The target was a type II toxin-antitoxin system ParD family antitoxin from Alphaproteobacteria.

Target sequence: MRGAMATNVHLTPELEAFARHCVEGGRYNNMSEVVRAGLRLLQSAEEQREAFTAMLHSVAEEAERNGAAILDDVLADMDAAIDAADR

Starting minibinder sequence: SEDAEALRELKSVLRDIGDERARARRQYEGRLPPEDVRRVLAAFDTLIGLPAVILERSKTGTAEEVQRLRDLIAENLEETLAFAERVARQ

Predicted complex (target, then binder):
Amino acid sequence: MRGAMATNVHLTPELEAFARHCVEGGRYNNMSEVVRAGLRLLQSAEEQREAFTAMLHSVAEEAERNGAAILDDVLADMDAAIDAADR
Amino acid sequence: SEDAEALRELKSVLRDIGDERARARRQYEGRLPPEDVRRVLAAFDTLIGLPAVILERSKTGTAEEVQRLRDLIAENLEETLAFAERVARQ
């Protein structure tokens, strides 16, 4: 066994077939490389959710200090941004 | 432009959040303790405040970045609605 401890995973028939297709397409050397690439994508998605959660906390802290944002003001800021993007 | 269309879609989600906030206020105000109503409304207000943070960070944010934010906000609206239901059941 490579490494100090083996990890065993069970792929559904559908995921196994998909991964084999990826290997046959030549972009990946073997099933392990497909799984690693999938886990890197999952890791990236989890990091994005964590960053979003941090933004929610930041907005909540700002609201505690300076009051909550007013919807009409936010919508007006959005309209200004839309106009700028169209120029 | 793609950037302007993405911002219009995000604006639409923010209007939906405003509608849900108004609905929650009508449903719970006078029926739950005022502090619980404030907690529910604050959760909506947090989502409403997010675009200011993103627009400042992006300055010229791509359509893809804005669309991803819209999707995250919409998902978190579902969690906020679930939170409101839990508070109301207590």
């Amino acid at each position: 066994m490579r490494g100090a401890m083996a990890t065993n995973v069970h792929l559904t028939p559908e995921l196994e077939a998909f991964a084999r297709h990826c290997v046959e397409g030549g972009r990946y050397n073997n099933m392990s490389e497909v799984v690693r690439a999938g886990l890197r994508l999952l890791q990236s998605a989890e990091e994005q959710r964590e960053a979003f959660t941090a933004m929610l906390h930041s907005v909540a802290e700002e609201a505690e200090r300076n009051g909550a944002a007013i919807l009409d003001d936010v919508l007006a800021d959005m309209d200004a941004a839309i106009d700028a993007a169209d120029r | 432009s793609e950037d302007a269309e993405a911002l219009r879609e995000l604006k639409s989600v923010l209007r939906d959040i405003g509608d849900e906030r108004a609905r929650a206020r009508r449903q719970y105000e006078g029926r739950l303790p005022p502090e619980d109503v404030r907690r529910v409304l604050a959760a909506f207000d947090t989502l409403i405040g997010l675009p200011a943070v993103i627009l400042e960070r992006s300055k010229t944010g791509t359509a893809e970045e804005v669309q991803r934010l819209r999707d995250l906000i919409a998902e978190n609206l579902e969690e906020t609605l679930a939170f409101a239901e839990r508070v109301a059941r207590q």

All structures, and all judgments of whether a substitution strengthened, weakened or maintained binding, were computed rather than measured.

## Step 1: T46L

T46L, in helix 2 of the binder, gave a large predicted loss of affinity. The threonine had rested against target L56 and V59, whereas the leucine variant could not be placed on the target with confidence. Leucine suits such nonpolar neighbours chemically, so its greater size was the likelier problem. The starting design remained the parent, the best design so far and the basis of the next step.

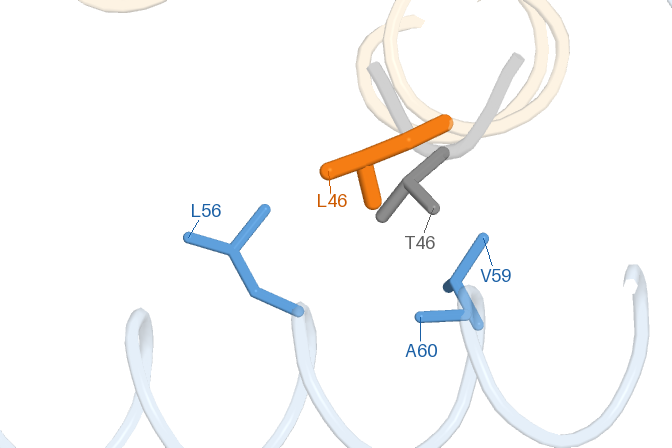
T46L beside target L56, V59 and A60, with the old side chain in gray, the new one in orange and target residues in blue. In every panel, a dashed line is a polar contact in that particular model; the text goes by what most predictions agree on, which may be fewer bonds.

## Step 2: L50A

With L50A, also in helix 2, predicted affinity rose. The leucine had contacted target F52, M55, L56 and V59, while alanine only grazed L56 and V59. Binder P51 lost target V74, but binder L47, V53 and I54 gained contacts with target L56, V59 and F52, respectively. Removing bulk apparently let the surrounding side chains settle against the target helix. This variant became the parent.

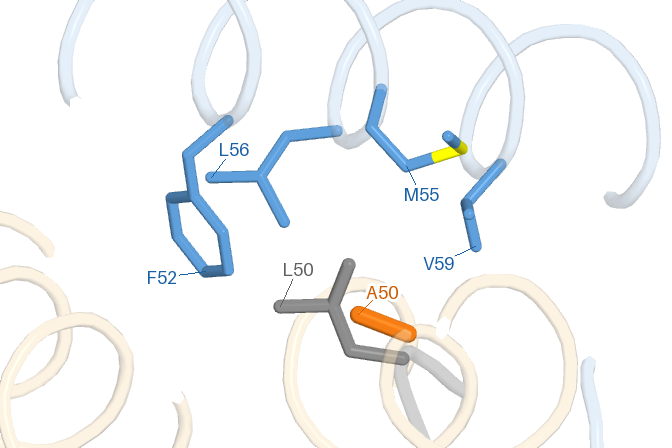
L50A with target F52, M55, L56 and V59.

## Step 3: D3F

D3F, near the start of helix 1, left predicted affinity about the same. The aspartate had scarcely reached target A85, and phenylalanine made fuller contact with it. Covering a small side chain at the edge of the interface seemed to be worth little, and the substitution was not kept.

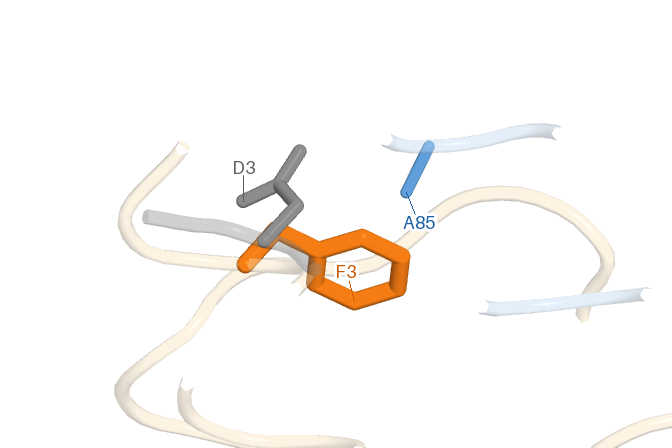
D3F next to target A85.

## Step 4: L7Y

L7Y in helix 1 made no appreciable difference to the strength of the modelled interaction. Tyrosine kept the leucine's contacts with target A81 and I82 but not M78, and binder K11 lost its contact with target L75. The site appeared to accept an aromatic ring without benefiting from it. The parent kept L7.

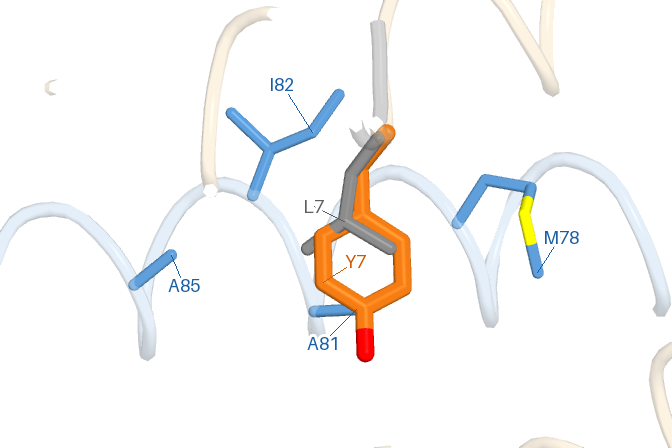
L7Y among target M78, A81, I82 and A85.

## Step 5: L10R

Predicted affinity fell sharply with L10R in helix 1. The leucine had lain against target M78, and with arginine no reliable binding arrangement emerged. Methionine offers a nonpolar surface and no countercharge, so burying a charged group beside it was probably costly. Leucine was retained.

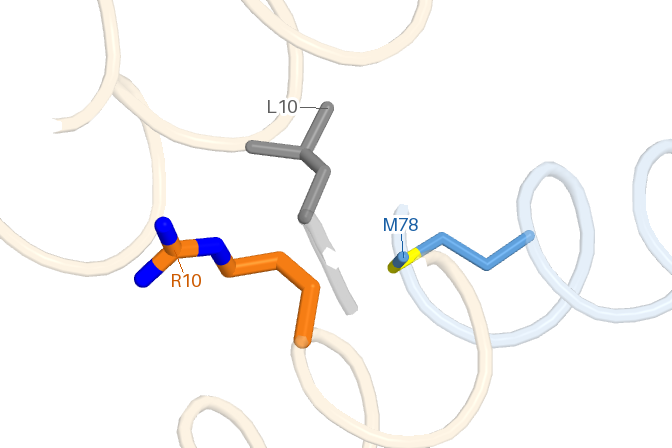
L10R beside target M78.

## Step 6: R68S

R68S, in helix 3, was predicted to be roughly neutral. Both arginine and serine made only glancing contact with target Q48, although binder L72 gained a contact with that glutamine in the variant. Neither the length nor the charge of arginine seemed important here. The parent was unchanged.

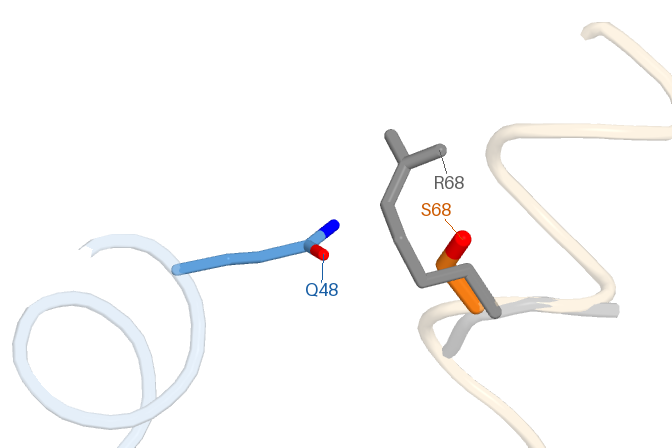
R68S near target Q48.

## Step 7: L72F

L72F in helix 3 was expected to reduce affinity greatly. The leucine had sat against the ring of target F52, but the variant yielded no trustworthy model of the complex. Aromatic rings can pair well when space and orientation allow, and here the larger, more rigid side chain may not have fitted. The substitution was discarded.

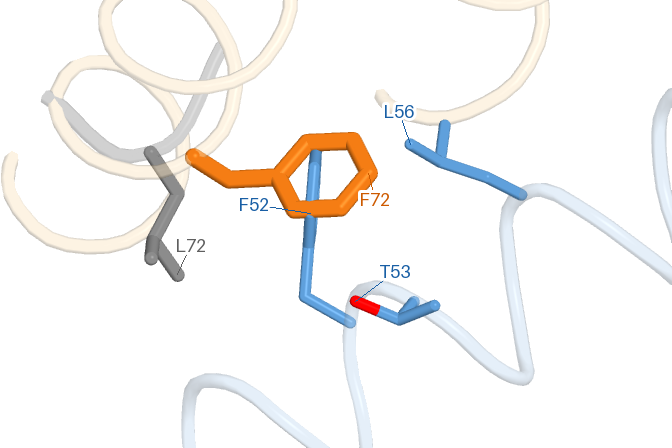
L72F with target F52, T53 and L56, the variant superimposed on the parent's pose.

## Step 8: I48M

The modelled interaction became weaker with I48M in helix 2. Isoleucine had contacted target L71 and V74; methionine kept L71 but exchanged V74 for target G67. Binder L14, D45 and T46 also lost contacts with target M78, A68 and V59, respectively. These scattered losses suggested that the longer, unbranched side chain altered how the binder sat. The parent kept I48.

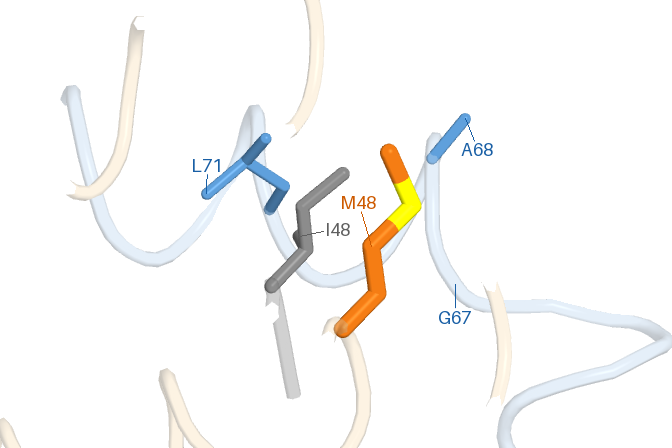
I48M with target G67, A68 and L71, the parent binder superimposed on the new pose.

## Step 9: L47F

L47F, in helix 2, produced a large predicted loss. In the parent, the leucine met target L56. The variant's position on the target was too uncertain for its contacts to be read, but a broad, rigid ring may have crowded the place where the helices met. The substitution was not carried forward.

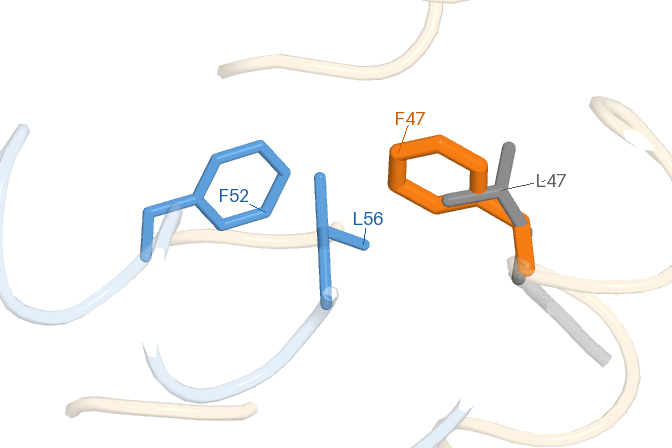
L47F beside target F52 and L56.

## Step 10: R8P

With R8P in helix 1, the modelled interaction became much weaker. Proline preserved the arginine's contact with target I82 but not its salt bridge to target D86. Binder S1 lost its hydrogen bond to the backbone of target A85, and binder L7 and L14 both lost target M78, with L14 shifting onto target L71, V74 and L75. Proline lacks the amide hydrogen that a helix needs, so distortion of helix 1 was a plausible cause. Arginine stayed.

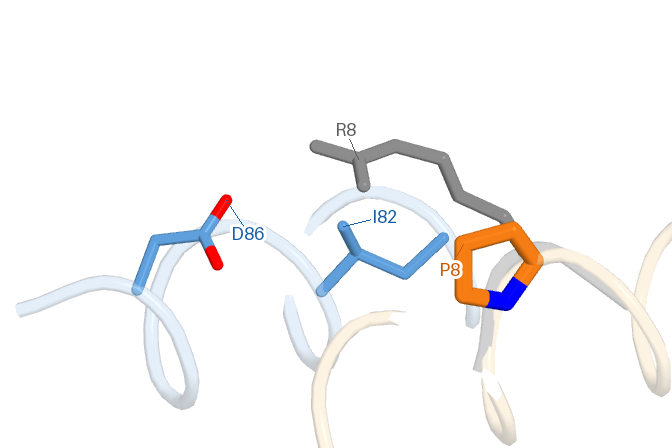
R8P with target I82 and D86.

## Step 11: I73L

I73L in helix 3 brought a predicted gain. Both side chains contacted target F52, while binder I48 lost target V74 and binder I54 lost target F52, so the contacts did not explain the improvement. Leucine's greater preference for helices, or its different branching against the ring, may have helped. The new parent carried L50A+I73L.

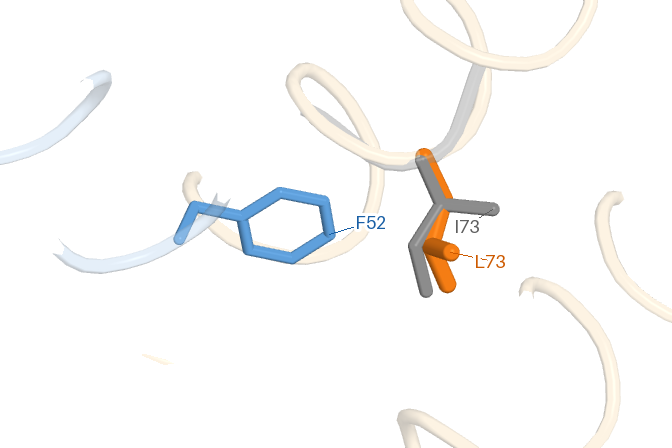
I73L next to target F52.

## Step 12: N76Q

Predicted affinity held steady with N76Q in helix 3. Asparagine had touched target F52 and L56, whereas glutamine, which bears the same amide on a longer chain, touched only L56. Contact with the ring from this position therefore seemed dispensable. The parent kept N76.

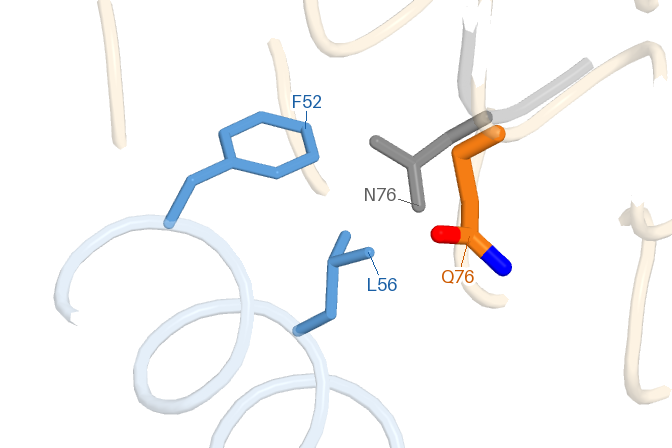
N76Q with target F52 and L56.

## Step 13: K11V

K11V in helix 1 was expected neither to enhance nor to reduce affinity appreciably. Lysine had lain along target L75 and formed a salt bridge with target D79; valine contacted target M78 instead. Binder I54 regained target F52, and binder A4 lost target A85. Either the new nonpolar contacts offset the missing salt bridge or that bridge had contributed little. Lysine was retained.

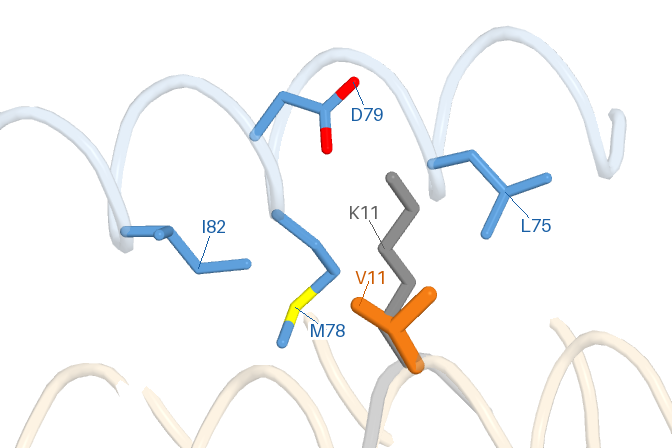
K11V among target L75, M78, D79 and I82.

## Step 14: L47M

L47M in helix 2 left the modelled interaction about as strong as before. Unlike leucine, which met target L56, methionine made no persistent contact. Binder I48 regained target V74, binder T46 and N76 lost target A60 and L56, respectively, and binder E75 lost its salt bridge to target R49. Taken with L47F, this suggested that avoiding rigid bulk mattered more here than touching the target. The parent did not change.

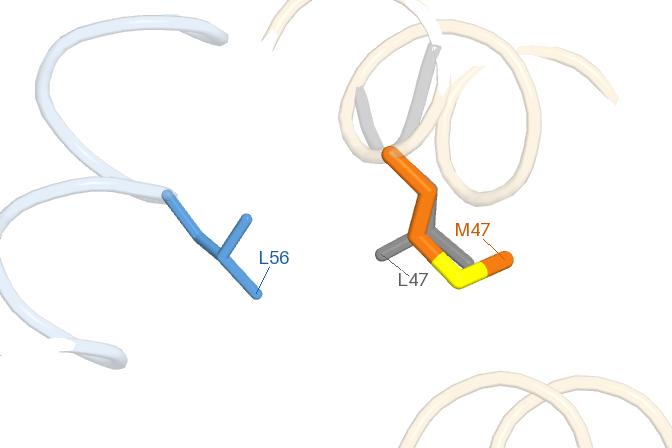
L47M near target L56.

## Step 15: P51A

The modelled interaction grew stronger with P51A in helix 2. The parent's proline had no stable contact with the target, and alanine only brushed target V74 and M78. Binder I48 and A52 gained target A69 and V74, respectively, while binder L7, T46 and L47 lost target M78, A60 and L56. With such mixed changes, the likelier explanation lay in the backbone, where alanine can supply the helical hydrogen bond that proline cannot. The parent became L50A+P51A+I73L.

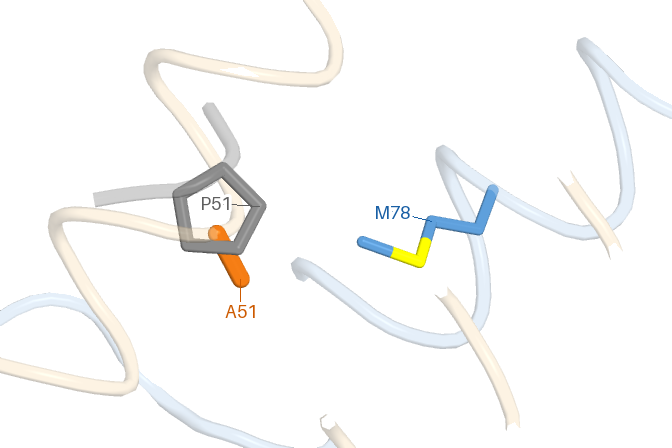
P51A beside target M78.

## Step 16: I48E

Predicted affinity fell with I48E in helix 2. Isoleucine had contacted target A69 and L71, and glutamate kept only L71. Binder L14 lost target V74 and L75, and binder D45 lost target A68. New contacts from binder T46, A51 and V53 to target A60, V74 and V59, respectively, did not compensate. Like methionine, glutamate lacks isoleucine's compact branched shape, and its charge probably suited this nonpolar patch poorly. The variant was set aside.

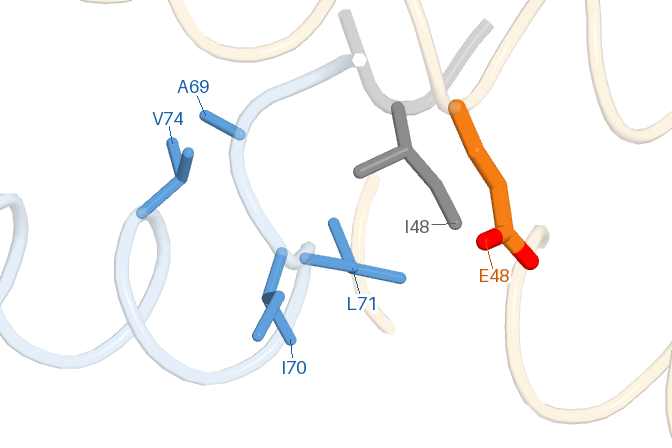
I48E with target A69, I70, L71 and V74.

## Step 17: R8Y

R8Y in helix 1 gave no clear predicted gain or loss. Tyrosine maintained the contact with target I82 but gave up the salt bridge to target D86, and binder A4 lost target A85. Because R8P had removed the same bridge, its large predicted loss more probably arose from proline's effect on the helix. The parent kept R8.

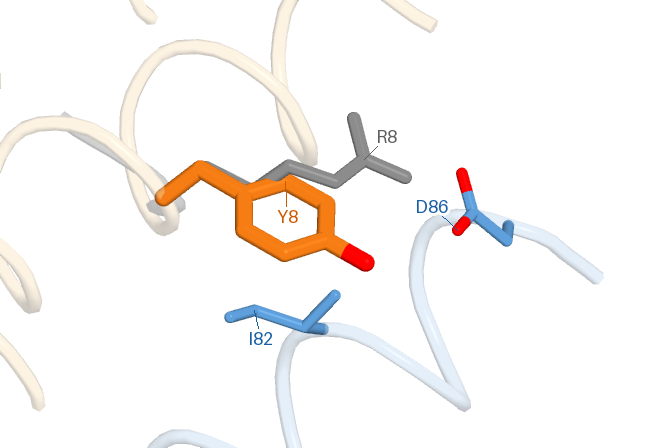
R8Y beside target I82 and D86.

## Step 18: I48V

With I48V in helix 2, predicted affinity was essentially preserved. Valine contacted target A69 and L71 just as isoleucine had, and nothing changed elsewhere. Both are nonpolar and branch close to the backbone, a combination that methionine and glutamate lack and that this site seemed to prefer. Isoleucine remained in the parent.

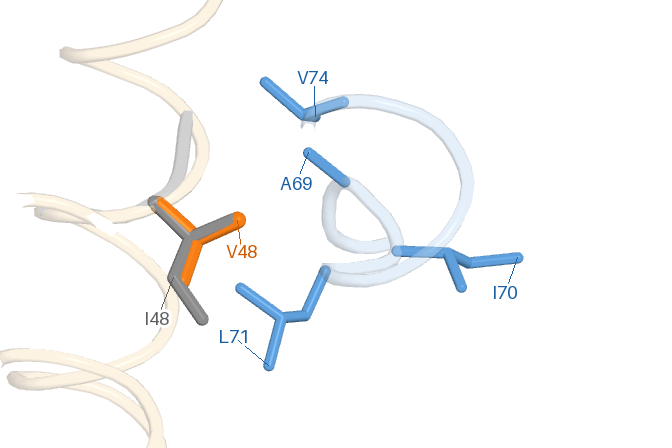
I48V with target A69, I70, L71 and V74.

## Step 19: R15V

R15V in helix 1 had little effect on predicted affinity. The long arginine side chain had rested on target L75, which the shorter valine hardly reached. That contact appeared to be a minor one, and the substitution was not adopted.

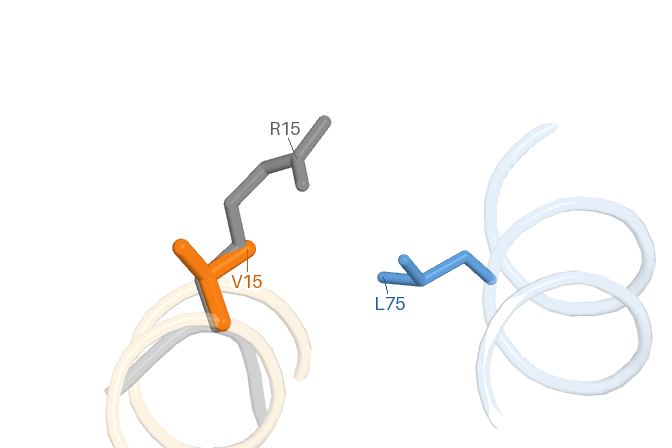
R15V next to target L75.

## The resulting design

The best design overall was L50A+P51A+I73L. It showed a large predicted gain over the starting design, and its interface was modelled with confidence.

Final minibinder sequence: SEDAEALRELKSVLRDIGDERARARRQYEGRLPPEDVRRVLAAFDTLIGAAAVILERSKTGTAEEVQRLRDLLAENLEETLAFAERVARQ

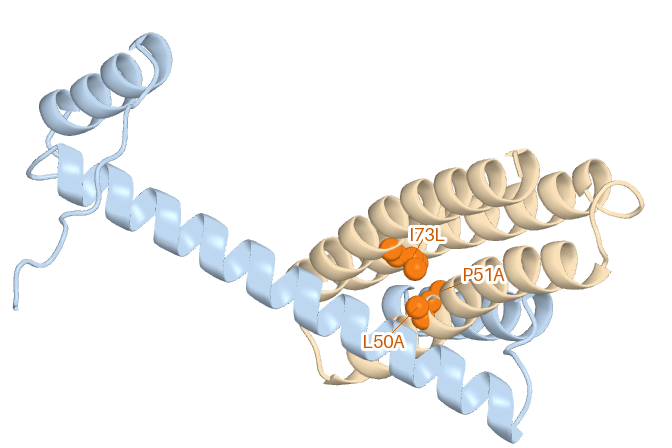
The whole final complex, with the target in pale blue, the binder in pale orange and the side chains of L50A+P51A+I73L as orange spheres.

The predictions favored a binder that covered the target's nonpolar helical surfaces with side chains of moderate size. In helix 1, binder L7, L10 and L14 lined the target stretch from L71 to I82. Position 10 favored leucine over a charged arginine beside target M78, while position 7 also accepted tyrosine. In helix 3, binder L69, L72 and L73 gathered around target F52, with leucine preferred to phenylalanine at 72 and to isoleucine at 73.

In helix 2, the predictions favored compact side chains: threonine at 46 and alanine at 50 facing target L56 and V59, alanine at 51, and isoleucine or valine at 48 against target A69 and L71. Position 47 accepted leucine or methionine. Binder positions 3, 15, 68 and 76 tolerated the substitutions tried, and the salt bridges from binder R8 and K11 could each be given up separately.

The changes that the models disfavored were added bulk at binder positions 46 and 72, a rigid ring at 47, a long unbranched side chain at 48, charge at 10 or 48, and proline within the contacting helices.